Designing an antibody Fv against cyanobacterial ArsC

The target is Protein ArsC from Cyanophyceae, a member of the arsenate reductase family. The site considered here spans helices and neighbouring loops, and mixes charged side chains with nonpolar surface.

Target sequence: MKKVMFACRKNSCRSQIAEGFAKTLGVGKIAVTSSGLEAAKVHPGAIEVMGEIGIDITDQTSKSIRDFNPEDYDAVISLCGCGVNLPEGWVLQEIFEDWLIDDPDGQPMETFRRVRDEIKAKVIRLIEQLSR

Starting design: VH: EVQLQQSGPELVKPGASVKISCKASGYTSTNGKTNWMKQSPEKSLEWIGEIKLDDGKTTDNQKFKAKATLTVDKSSSTAYMQLKSLTSEDSAVYYCARASNLYWGQGTSVTVSS VL: DIVLTQSPASLAVSLGQRATISCRASESSESDSYDYLQWYQQKPGQPPKVLIYAATLLASGVPARFSGSGSGTDFSLNIHPVEEDDIAMYFCQQYGVNSETFGGGTKLEIK

In silico complex, binder last:
Amino acid sequence: MKKVMFACRKNSCRSQIAEGFAKTLGVGKIAVTSSGLEAAKVHPGAIEVMGEIGIDITDQTSKSIRDFNPEDYDAVISLCGCGVNLPEGWVLQEIFEDWLIDDPDGQPMETFRRVRDEIKAKVIRLIEQLSR
Amino acid sequence: EVQLQQSGPELVKPGASVKISCKASGYTSTNGKTNWMKQSPEKSLEWIGEIKLDDGKTTDNQKFKAKATLTVDKSSSTAYMQLKSLTSEDSAVYYCARASNLYWGQGTSVTVSS
Amino acid sequence: DIVLTQSPASLAVSLGQRATISCRASESSESDSYDYLQWYQQKPGQPPKVLIYAATLLASGVPARFSGSGSGTDFSLNIHPVEEDDIAMYFCQQYGVNSETFGGGTKLEIK
Repeated sequence: MKKVMFACRKNSCRSQIAEGFAKTLGVGKIAVTSSGLEAAKVHPGAIEVMGEIGIDITDQTSKSIRDFNPEDYDAVISLCGCGVNLPEGWVLQEIFEDWLIDDPDGQPMETFRRVRDEIKAKVIRLIEQLSR
Repeated sequence: EVQLQQSGPELVKPGASVKISCKASGYTSTNGKTNWMKQSPEKSLEWIGEIKLDDGKTTDNQKFKAKATLTVDKSSSTAYMQLKSLTSEDSAVYYCARASNLYWGQGTSVTVSS
Repeated sequence: DIVLTQSPASLAVSLGQRATISCRASESSESDSYDYLQWYQQKPGQPPKVLIYAATLLASGVPARFSGSGSGTDFSLNIHPVEEDDIAMYFCQQYGVNSETFGGGTKLEIK
């Protein structure tokens, strides 16, 4: 079973949404977690837009990538364009992608919904790729 | 569509116990937390506690720790709250909620009468 | 524990005018950039309905005449223009890591 790290700068919104989708849609196919360059708190907007579609992420937490060992993971996905700032062990992973998803923080809820739907599509493709 | 269905009204005597159920349907994930709230006729809403659906761990409001016990049956997607040693002070409508209180059950009226 | 003080307890407003409800926290729940404060509407015989997340984010399906503002310890719910359908109880709630606290409520009536 492939192990995936989703990362963004604060692990508050985009990477939390990705973790929520991957845990729900990738059950039995992949193992996932999320982290950031800085630990913060889960964004209430992320909780809301995931809840709207029946995915409850209120048990997820914001975590620092420094607390994880790159050797334990098969893939790392950056969502924020911050992939170049990750510690070198993460950048050298067999599968390294940077999805460059817009930051919805400070924007209306419709921006959160658009970002959620974009992340969903990319997570679905990632699960398919990793389950071959 | 997401729905939380609570068990029906309870009319009970002082000193008794009741167990309120909250069955979730329409969710695409089994993760998350169920919150429980009390609303008495002359008081605001009060948070009783929460329970994680995957492992049954709780965070309880200290005020209700001796009164309420929260449990979950993951296989039926049903959360439970047991209220014990009931008094007239416990007469209220009790609610379950999920996803940062985006979804609420319809409420369960508990009436404690002598 | 955080105490939320709502004011006023009761408010009568003419149709089409502005209603403003205040919620003050005894201390901030926030250690970072987010305010964990929600606003609810509750009509008789119904559960509460979320209007506003994170002090300012409008919940799905809620009309734009509702808005939330404030940060830290001082928060407001605004309704403009007030419509007859807005007759209800309104609550603020602060949620955090260890607990959730509700305000005492504000009854909105049309005068």

All structures and binding effects described here are computed predictions, not laboratory measurements. Numbering runs sequentially along each chain and follows no antibody scheme. Binder residues are marked heavy or light, and all others belong to the target. Each variant is built on, and compared with, the incumbent, the best design so far.

1. Q: Heavy Asn31, in CDR-H1, grazes target Lys23, Asp56 and Asp59. Where does the heavy Asn31 to Gly variant land relative to the incumbent?

A: Above it in predicted binding, so it becomes the incumbent. Glycine only brushes Asp56 and Asp59, so contacts do not explain the gain. Its flexibility may help the loop settle.

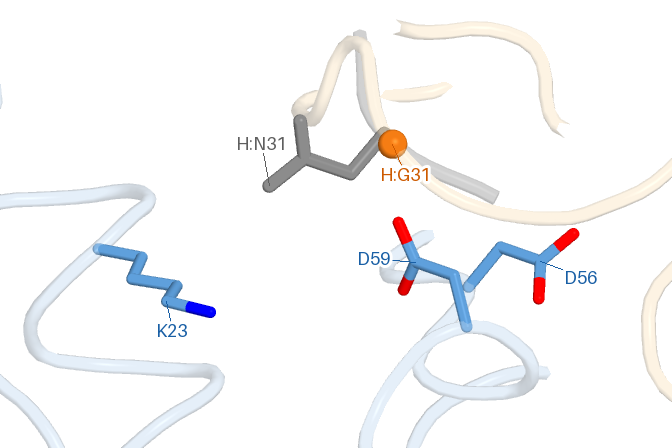
Heavy Asn31 to Gly beside Lys23, Asp56 and Asp59, with the old side chain gray, the new orange and target residues blue. Dashes in these pictures mark polar contacts in a single prediction; the text follows the consensus of the predictions, so the two can differ.

2. Q: Heavy Asp54, in CDR-H2, lies close to the like charge of target Asp59. What is the expected binding outcome of heavy Asp54 to Asn?

A: Probably unchanged binding, and the incumbent stays. The neutral amide just reaches Asp59, and the repulsion it removes apparently costs little.

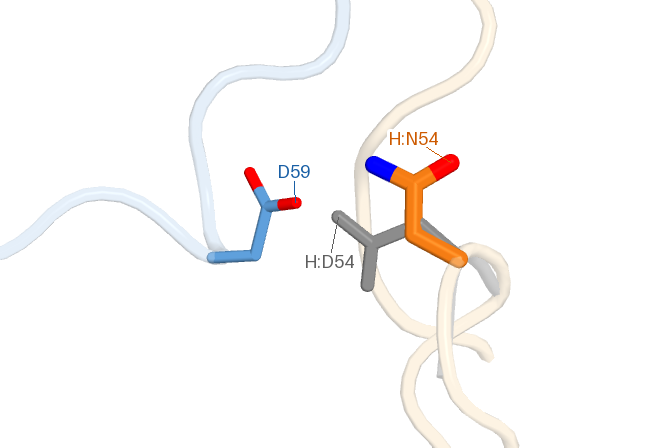
Heavy Asp54 to Asn beside target Asp59.

3. Q: Heavy Ser29, in CDR-H1, rests on target Ile55 and hydrogen-bonds to the Asp56 backbone. Does the heavy Ser29 to Asn variant hold the target more tightly?

A: Seemingly not; its predicted grip stays similar, and it is set aside. Asparagine keeps both contacts and adds one with Thr24, apparently too little to matter.

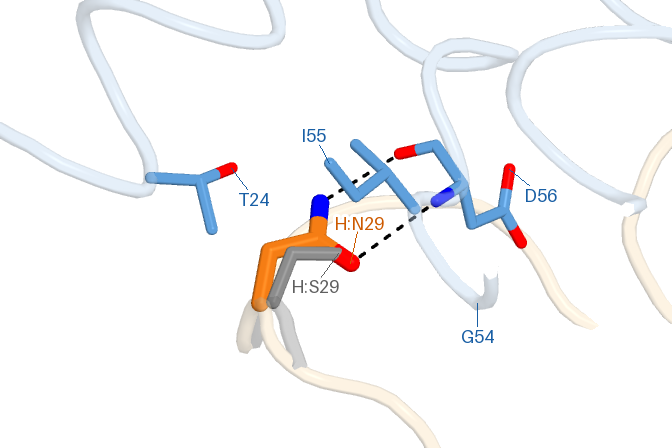
Heavy Ser29 to Asn with target Thr24, Gly54, Ile55 and Asp56.

4. Q: Heavy Ala99, in CDR-H3, hydrogen-bonds through its backbone to target Asp56. True or false: the heavy Ala99 to Asn variant is predicted to bind less tightly than the incumbent.

A: False; it is predicted to bind more tightly and takes over. Asparagine hydrogen-bonds to the Ile47 backbone and lies against Asp56. Heavy Ser29 gains a backbone bond to Gly54 and light Ser60 a bond to Arg113, while heavy Leu102 leaves Gly51. The amide probably helps by reaching a polar group that alanine's methyl cannot satisfy.

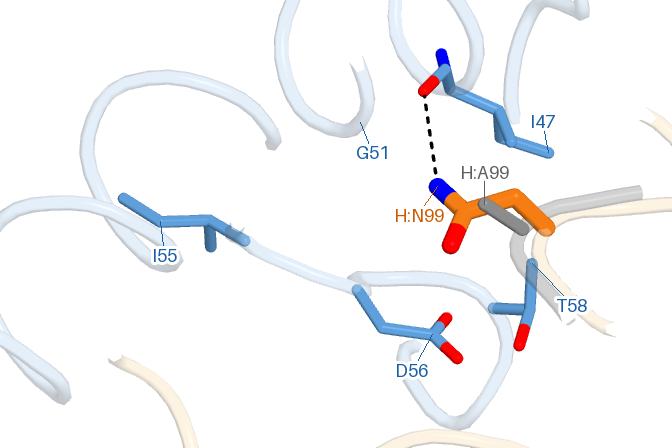
Heavy Ala99 to Asn with target Ile47, Gly51 and Asp56.

5. Q: Heavy Thr28 and heavy Ser29 both bond to the target Gly54 backbone, and the serine also contacts Ile55 and Asp56. Does heavy Thr28 to Ile with heavy Ser29 to Asn disrupt association with the target?

A: No, modelled association is promoted, and both are carried forward. Isoleucine keeps the backbone-to-backbone bond with Gly54, and asparagine the bond to Asp56. Both nestle against Thr24 and Ile55, and heavy Tyr27 now meets Ile55. Since the asparagine alone makes no difference in variant 3, isoleucine's nonpolar packing is the likelier cause, though the two may cooperate.

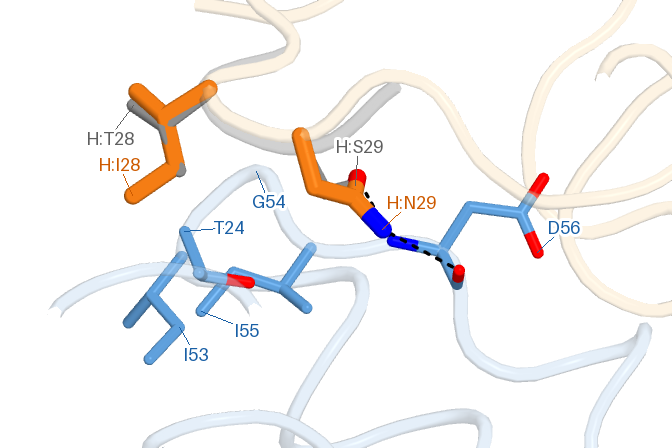
Heavy Thr28 to Ile and heavy Ser29 to Asn with target Thr24, Gly54, Ile55 and Asp56.

6. Q: Heavy Lys57, in CDR-H2, has no lasting contact with the target. What does heavy Lys57 to Glu do to affinity?

A: It leaves predicted affinity unchanged and is not kept. Glutamate finds no partner either, so the reversed charge is probably too remote to count.

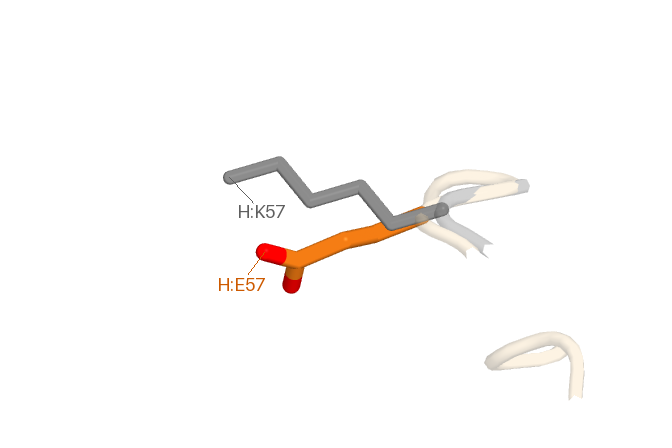
Heavy Lys57 to Glu, with no target residue near enough to draw.

7. Q: Heavy Gly26, in CDR-H1, skims target Gly54. Where does the heavy Gly26 to Asn variant land relative to the incumbent?

A: On par in predicted binding, so the incumbent remains. Asparagine also only skims Gly54 and seems to add nothing useful.

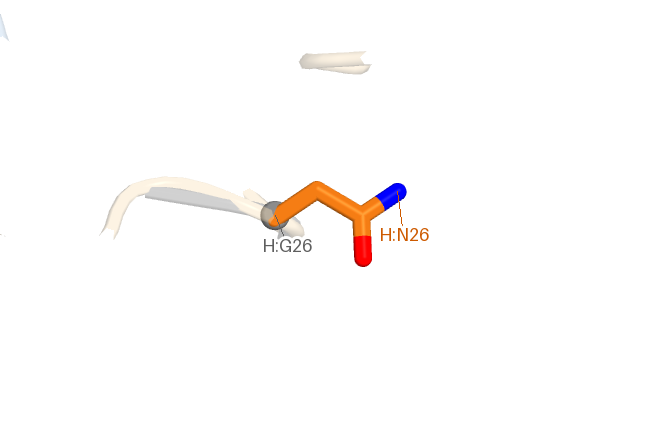
Heavy Gly26 to Asn, with no target residue near enough to draw.

8. Q: Heavy Ile28 contacts target Thr24, Gly54 and Ile55, and the heavy Gly32 backbone bonds to Asp59. Light Ser29 grazes Lys41, and light Ala59 grazes Glu48. What is the expected binding outcome of heavy Ile28 to Pro, heavy Gly32 to Asn, light Ser29 to Glu and light Ala59 to Pro?

A: Probably greatly diminished binding, and the variant is dropped. It has no reliably modelled placement, so its contacts are unknown. Proline restricts the backbone and lacks an amide hydrogen, which could upset CDR-H1, as could losing glycine, but no substitution is isolated.

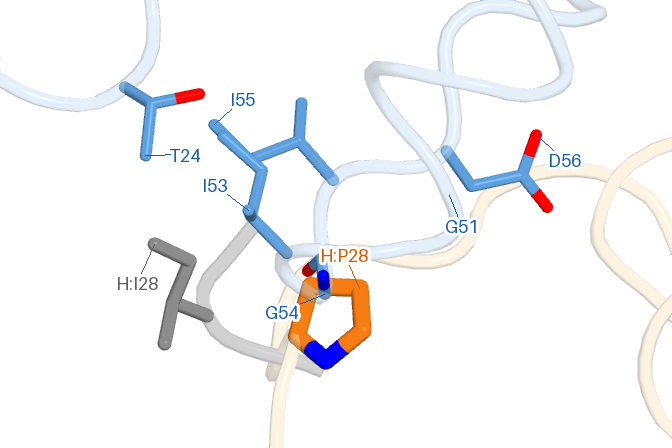
Heavy Ile28 to Pro, laid onto the earlier design's pose, with target Thr24, Gly54 and Ile55.

9. Q: Heavy Gly32 bonds through its backbone to target Asp59, while light Ser33, in CDR-L1, brushes Lys10 and Asp105. Does the variant with heavy Gly32 to Asp and light Ser33 to Asn hold on more tightly?

A: Seemingly not; its predicted grip loosens sharply, and it is discarded. Its position on the target is uncertain. An aspartate near Asp56 and Asp59 may be repelled, or the loop may need glycine, though the light substitution could contribute.

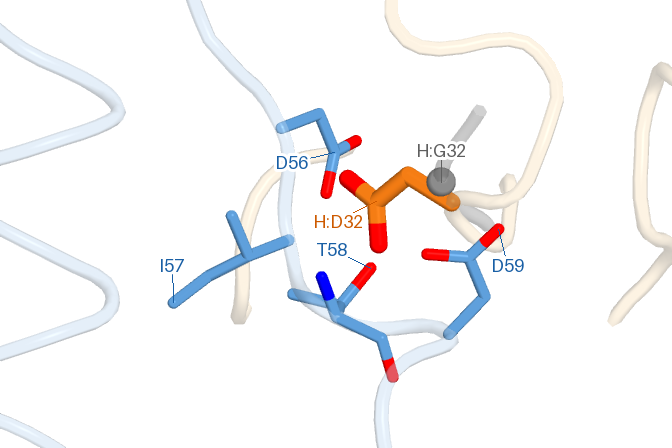
Heavy Gly32 to Asp, laid onto the earlier design's pose, with target Asp56, Thr58 and Asp59.

10. Q: Heavy Tyr27 and heavy Ile28 together cover target Thr24 and Gly54 through Asp56. In CDR-L2, light Leu57 rests on Met109 and Phe112, and light Ala59 grazes Glu48. True or false: combining heavy Tyr27 to Ser, heavy Ile28 to Tyr, light Leu57 to Arg and light Ala59 to Asn weakens predicted binding.

A: True, it is predicted to bind far less tightly, and the incumbent stands. No trustworthy arrangement emerges. Disturbing nonpolar packing on both chains is a plausible cause, but the blame cannot be divided.

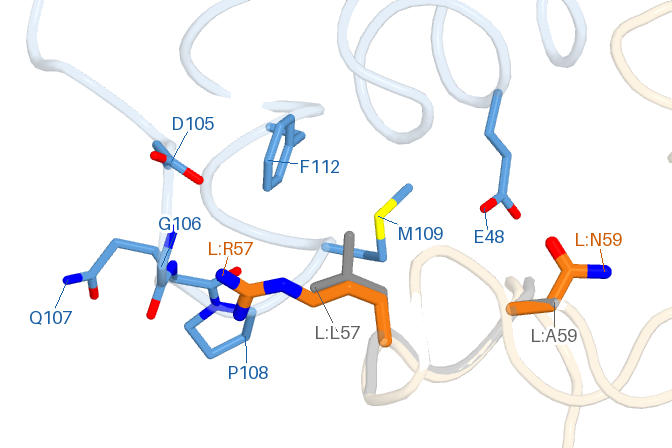
Light Leu57 to Arg and light Ala59 to Asn, laid onto the earlier design's pose, with target Glu48, Met109 and Phe112.

11. Q: Heavy Asn29 touches target Thr24 and Ile55 and bonds to the Asp56 backbone, whereas light Glu30 has no steady partner. Does heavy Asn29 to Glu with light Glu30 to Ser disrupt association?

A: Yes, modelled association is severely disrupted, and neither is kept. Neither new residue holds a contact, and heavy Ile28 slips off Ile55, although heavy Thr30 meets Thr24 and the heavy Lys33 backbone bonds to Asp56. The new glutamate is suspect, though untested alone: its side chain cannot donate a hydrogen bond and brings negative charge toward Asp56.

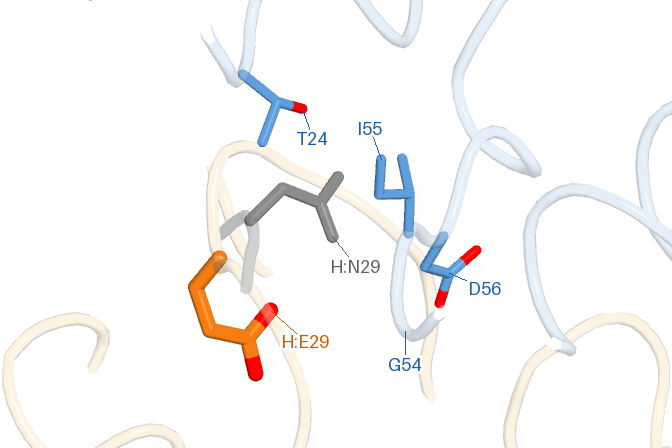
Heavy Asn29 to Glu with target Thr24, Gly54, Ile55 and Asp56.

12. Q: Light Thr56, in CDR-L2, and light Tyr95, in CDR-L3, make no consistent target contact. What do light Thr56 to Ser and light Tyr95 to Asp do to affinity?

A: They leave predicted affinity about the same and are not adopted. Neither engages the target. Light Ser60 gains hydrogen bonds to Glu48 and Glu52 while light Tyr36 loses one to the Val42 backbone, shifts that may offset each other.

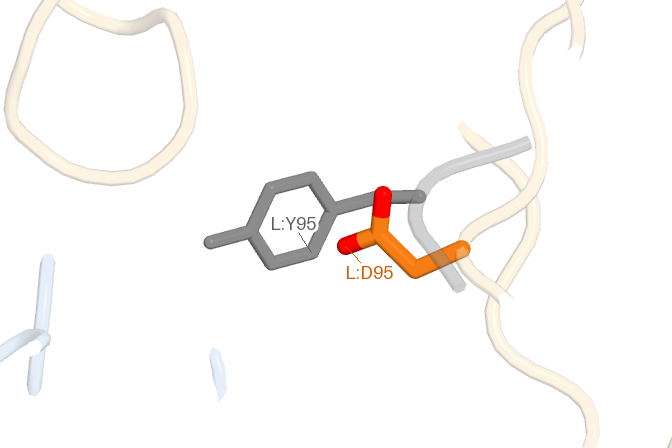
Light Tyr95 to Asp, with no target residue near enough to draw.

13. Q: Heavy Ser100 brushes target Ile47 and Thr58. Light Tyr34 bonds to the backbone of Lys41, Val42 and His43 and lies against His43 and Pro44, while light Asp35 and light Tyr95 lack steady contacts. Where does the variant with heavy Ser100 to Gly, light Tyr34 to Asp, light Asp35 to Asn and light Tyr95 to Asp land?

A: Above the incumbent in predicted binding, and all four are carried forward. Light Asn35 and the light Asp95 backbone hydrogen-bond to Lys41. Light Asp34 merely grazes Lys10, Ala40 and Lys41, and heavy Gly100 keeps the serine's faint contacts. Light Tyr36 trades its Val42 bond for contact with His43, light Leu57 reaches Pro108, and light Ser60 bonds to Glu48. Polar and acidic groups may suit this lysine-bearing edge, but no single substitution can take the credit.

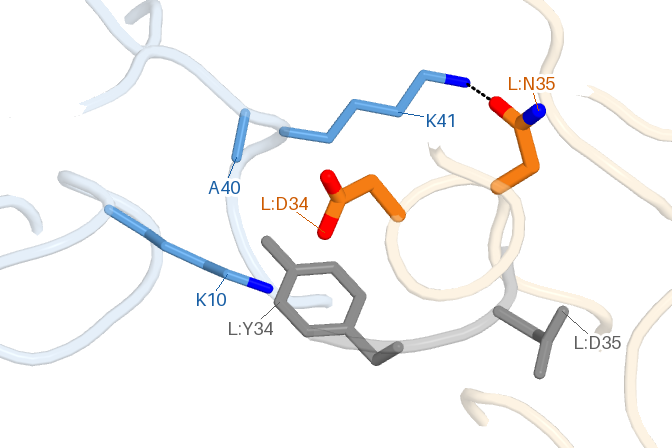
Light Tyr34 to Asp and light Asp35 to Asn, with the old binder laid onto the new pose, beside target Lys10, Ala40 and Lys41.

14. Q: Heavy Gly32 bonds to target Asp59, and light Tyr36 lies across Lys41, His43 and Pro44. Light Leu57 covers Pro108, Met109 and Phe112, and light Leu58 skims Met109. What is the expected outcome of heavy Gly32 to Lys, light Tyr36 to Gln, light Leu57 to Gly and light Leu58 to Trp?

A: Probably much diminished binding, so the incumbent stays. Lysine meets Asp56 and forms a salt bridge with Asp59, but heavy Lys33 loses Thr58 and heavy Tyr27 loses Ile55. Glutamine retains only Lys41, glycine loses the leucine's contacts, and tryptophan only skims Met109. The lost packing likely outweighs the new charge pair.

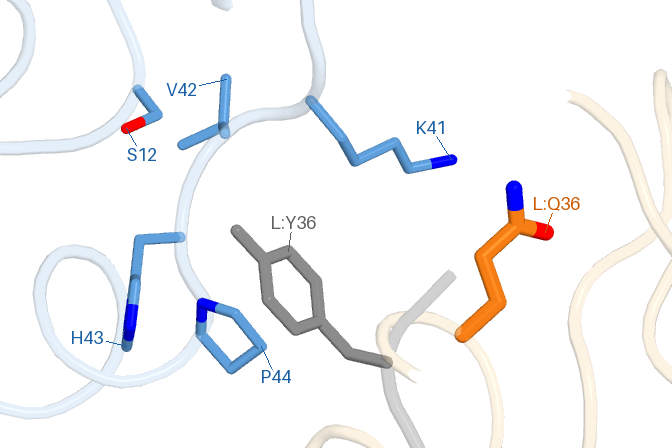
Light Tyr36 to Gln with target Lys41, His43 and Pro44.

15. Q: Heavy Arg98 forms a salt bridge with target Asp56, heavy Asn99 bonds to the Ile47 backbone, and heavy Leu102 rests on Glu48. Light Ser60 bonds to Glu48, Glu52 and Arg113. Does the variant with heavy Arg98 to Lys, heavy Asn99 to Asp, heavy Leu102 to Met and light Ser60 to Trp hold on more tightly?

A: Seemingly not; its predicted grip loosens, and it is dropped. Lysine keeps the salt bridge, and methionine spreads over Glu48, Gly51 and Glu52. However, aspartate loses the Ile47 bond and puts a like charge beside Asp56, while tryptophan swaps serine's side-chain bonds for packing. Either could underlie the decline.

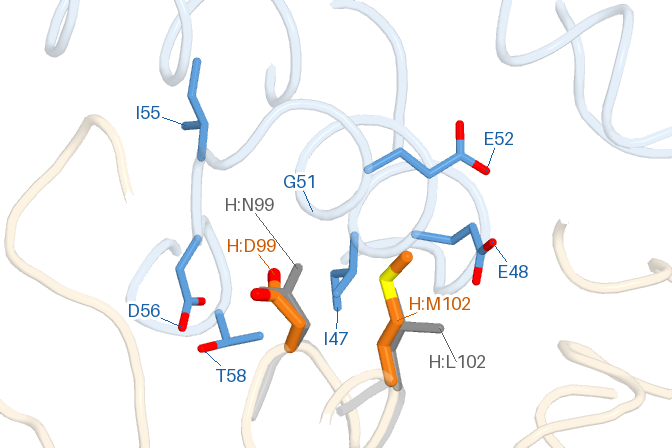
Heavy Asn99 to Asp and heavy Leu102 to Met with target Ile47, Glu48, Glu52 and Asp56.

16. Q: Heavy Gly26 grazes target Gly54, and light Ser33 grazes Lys10. True or false: the variant with heavy Gly26 to Thr and light Ser33 to Lys is predicted to bind less tightly than the incumbent.

A: True, predicted binding weakens, and neither is kept. Threonine still grazes Gly54, and lysine finds no partner. Heavy Asn99 loses contact with Asp56 and heavy Tyr103 with Gly51, suggesting an indirect shift that the local contacts do not explain.

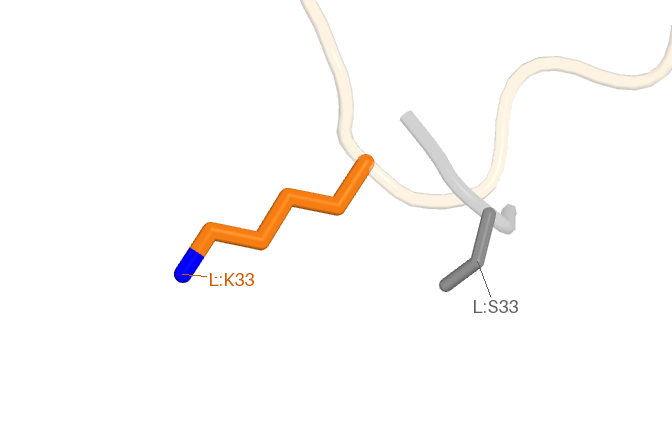
Light Ser33 to Lys, with the old binder laid onto the new pose and no target residue near enough to draw.

17. Q: Heavy Leu102, in CDR-H3, leans on target Glu48. Does heavy Leu102 to His disrupt association?

A: No, modelled association is essentially unaffected, and the incumbent remains. Histidine keeps the contact and adds a hydrogen bond to Glu48. That gain may be cancelled as heavy Asn99 loses packing against Ile47 and Asp56 and light Ser60 loses its backbone bond to Glu48.

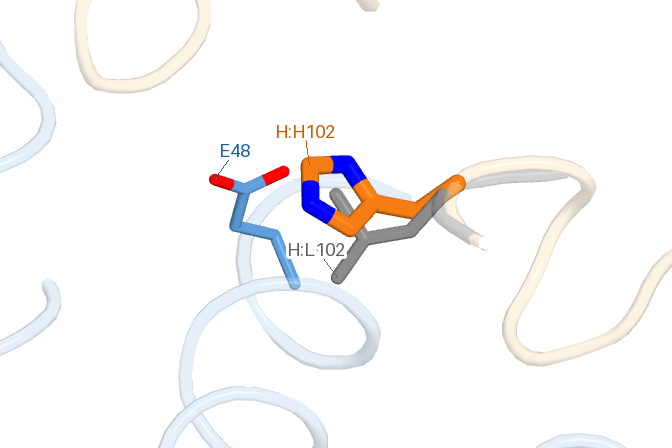
Heavy Leu102 to His beside target Glu48.

The best design overall is variant 13, predicted to bind far better than the start. It carries heavy Ile28, Asn29, Gly31, Asn99 and Gly100, together with light Asp34, Asn35 and Asp95, and its interface is modelled with confidence.

Final design: VH: EVQLQQSGPELVKPGASVKISCKASGYINTGGKTNWMKQSPEKSLEWIGEIKLDDGKTTDNQKFKAKATLTVDKSSSTAYMQLKSLTSEDSAVYYCARNGNLYWGQGTSVTVSS VL: DIVLTQSPASLAVSLGQRATISCRASESSESDSDNYLQWYQQKPGQPPKVLIYAATLLASGVPARFSGSGSGTDFSLNIHPVEEDDIAMYFCQQDGVNSETFGGGTKLEIK

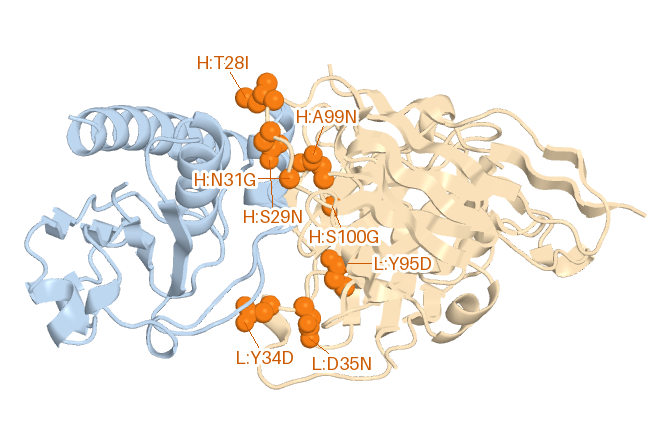
The whole final complex, with the target pale blue, the binder pale orange and side chains that differ from the start as orange spheres.

On the heavy chain, the predictions favor packing and backbone hydrogen bonds along target Gly54 through Asp59. That means aromatic heavy Tyr27, nonpolar heavy Ile28 and the neutral amide of heavy Asn29 around Ile55, with glycine at heavy positions 31 and 32. In CDR-H3, positive heavy Arg98 pairs with Asp56, while heavy Asn99 and heavy Tyr103 bond to the helix backbone at Ile47 and Gly51.

On the light chain, they favor hydrogen-bond partners for Lys41, aromatic light Tyr36 and light Tyr53 against Pro44, nonpolar light Leu57 on Pro108, Met109 and Phe112, and small, polar light Ser60 among Glu48, Glu52 and Arg113.

They disfavor acids at heavy positions 29, 32 and 99, near the target's aspartates, as well as other replacements of heavy Gly32 and loss of the packing side chains. These warnings are inferences, since each comes from variants with several substitutions.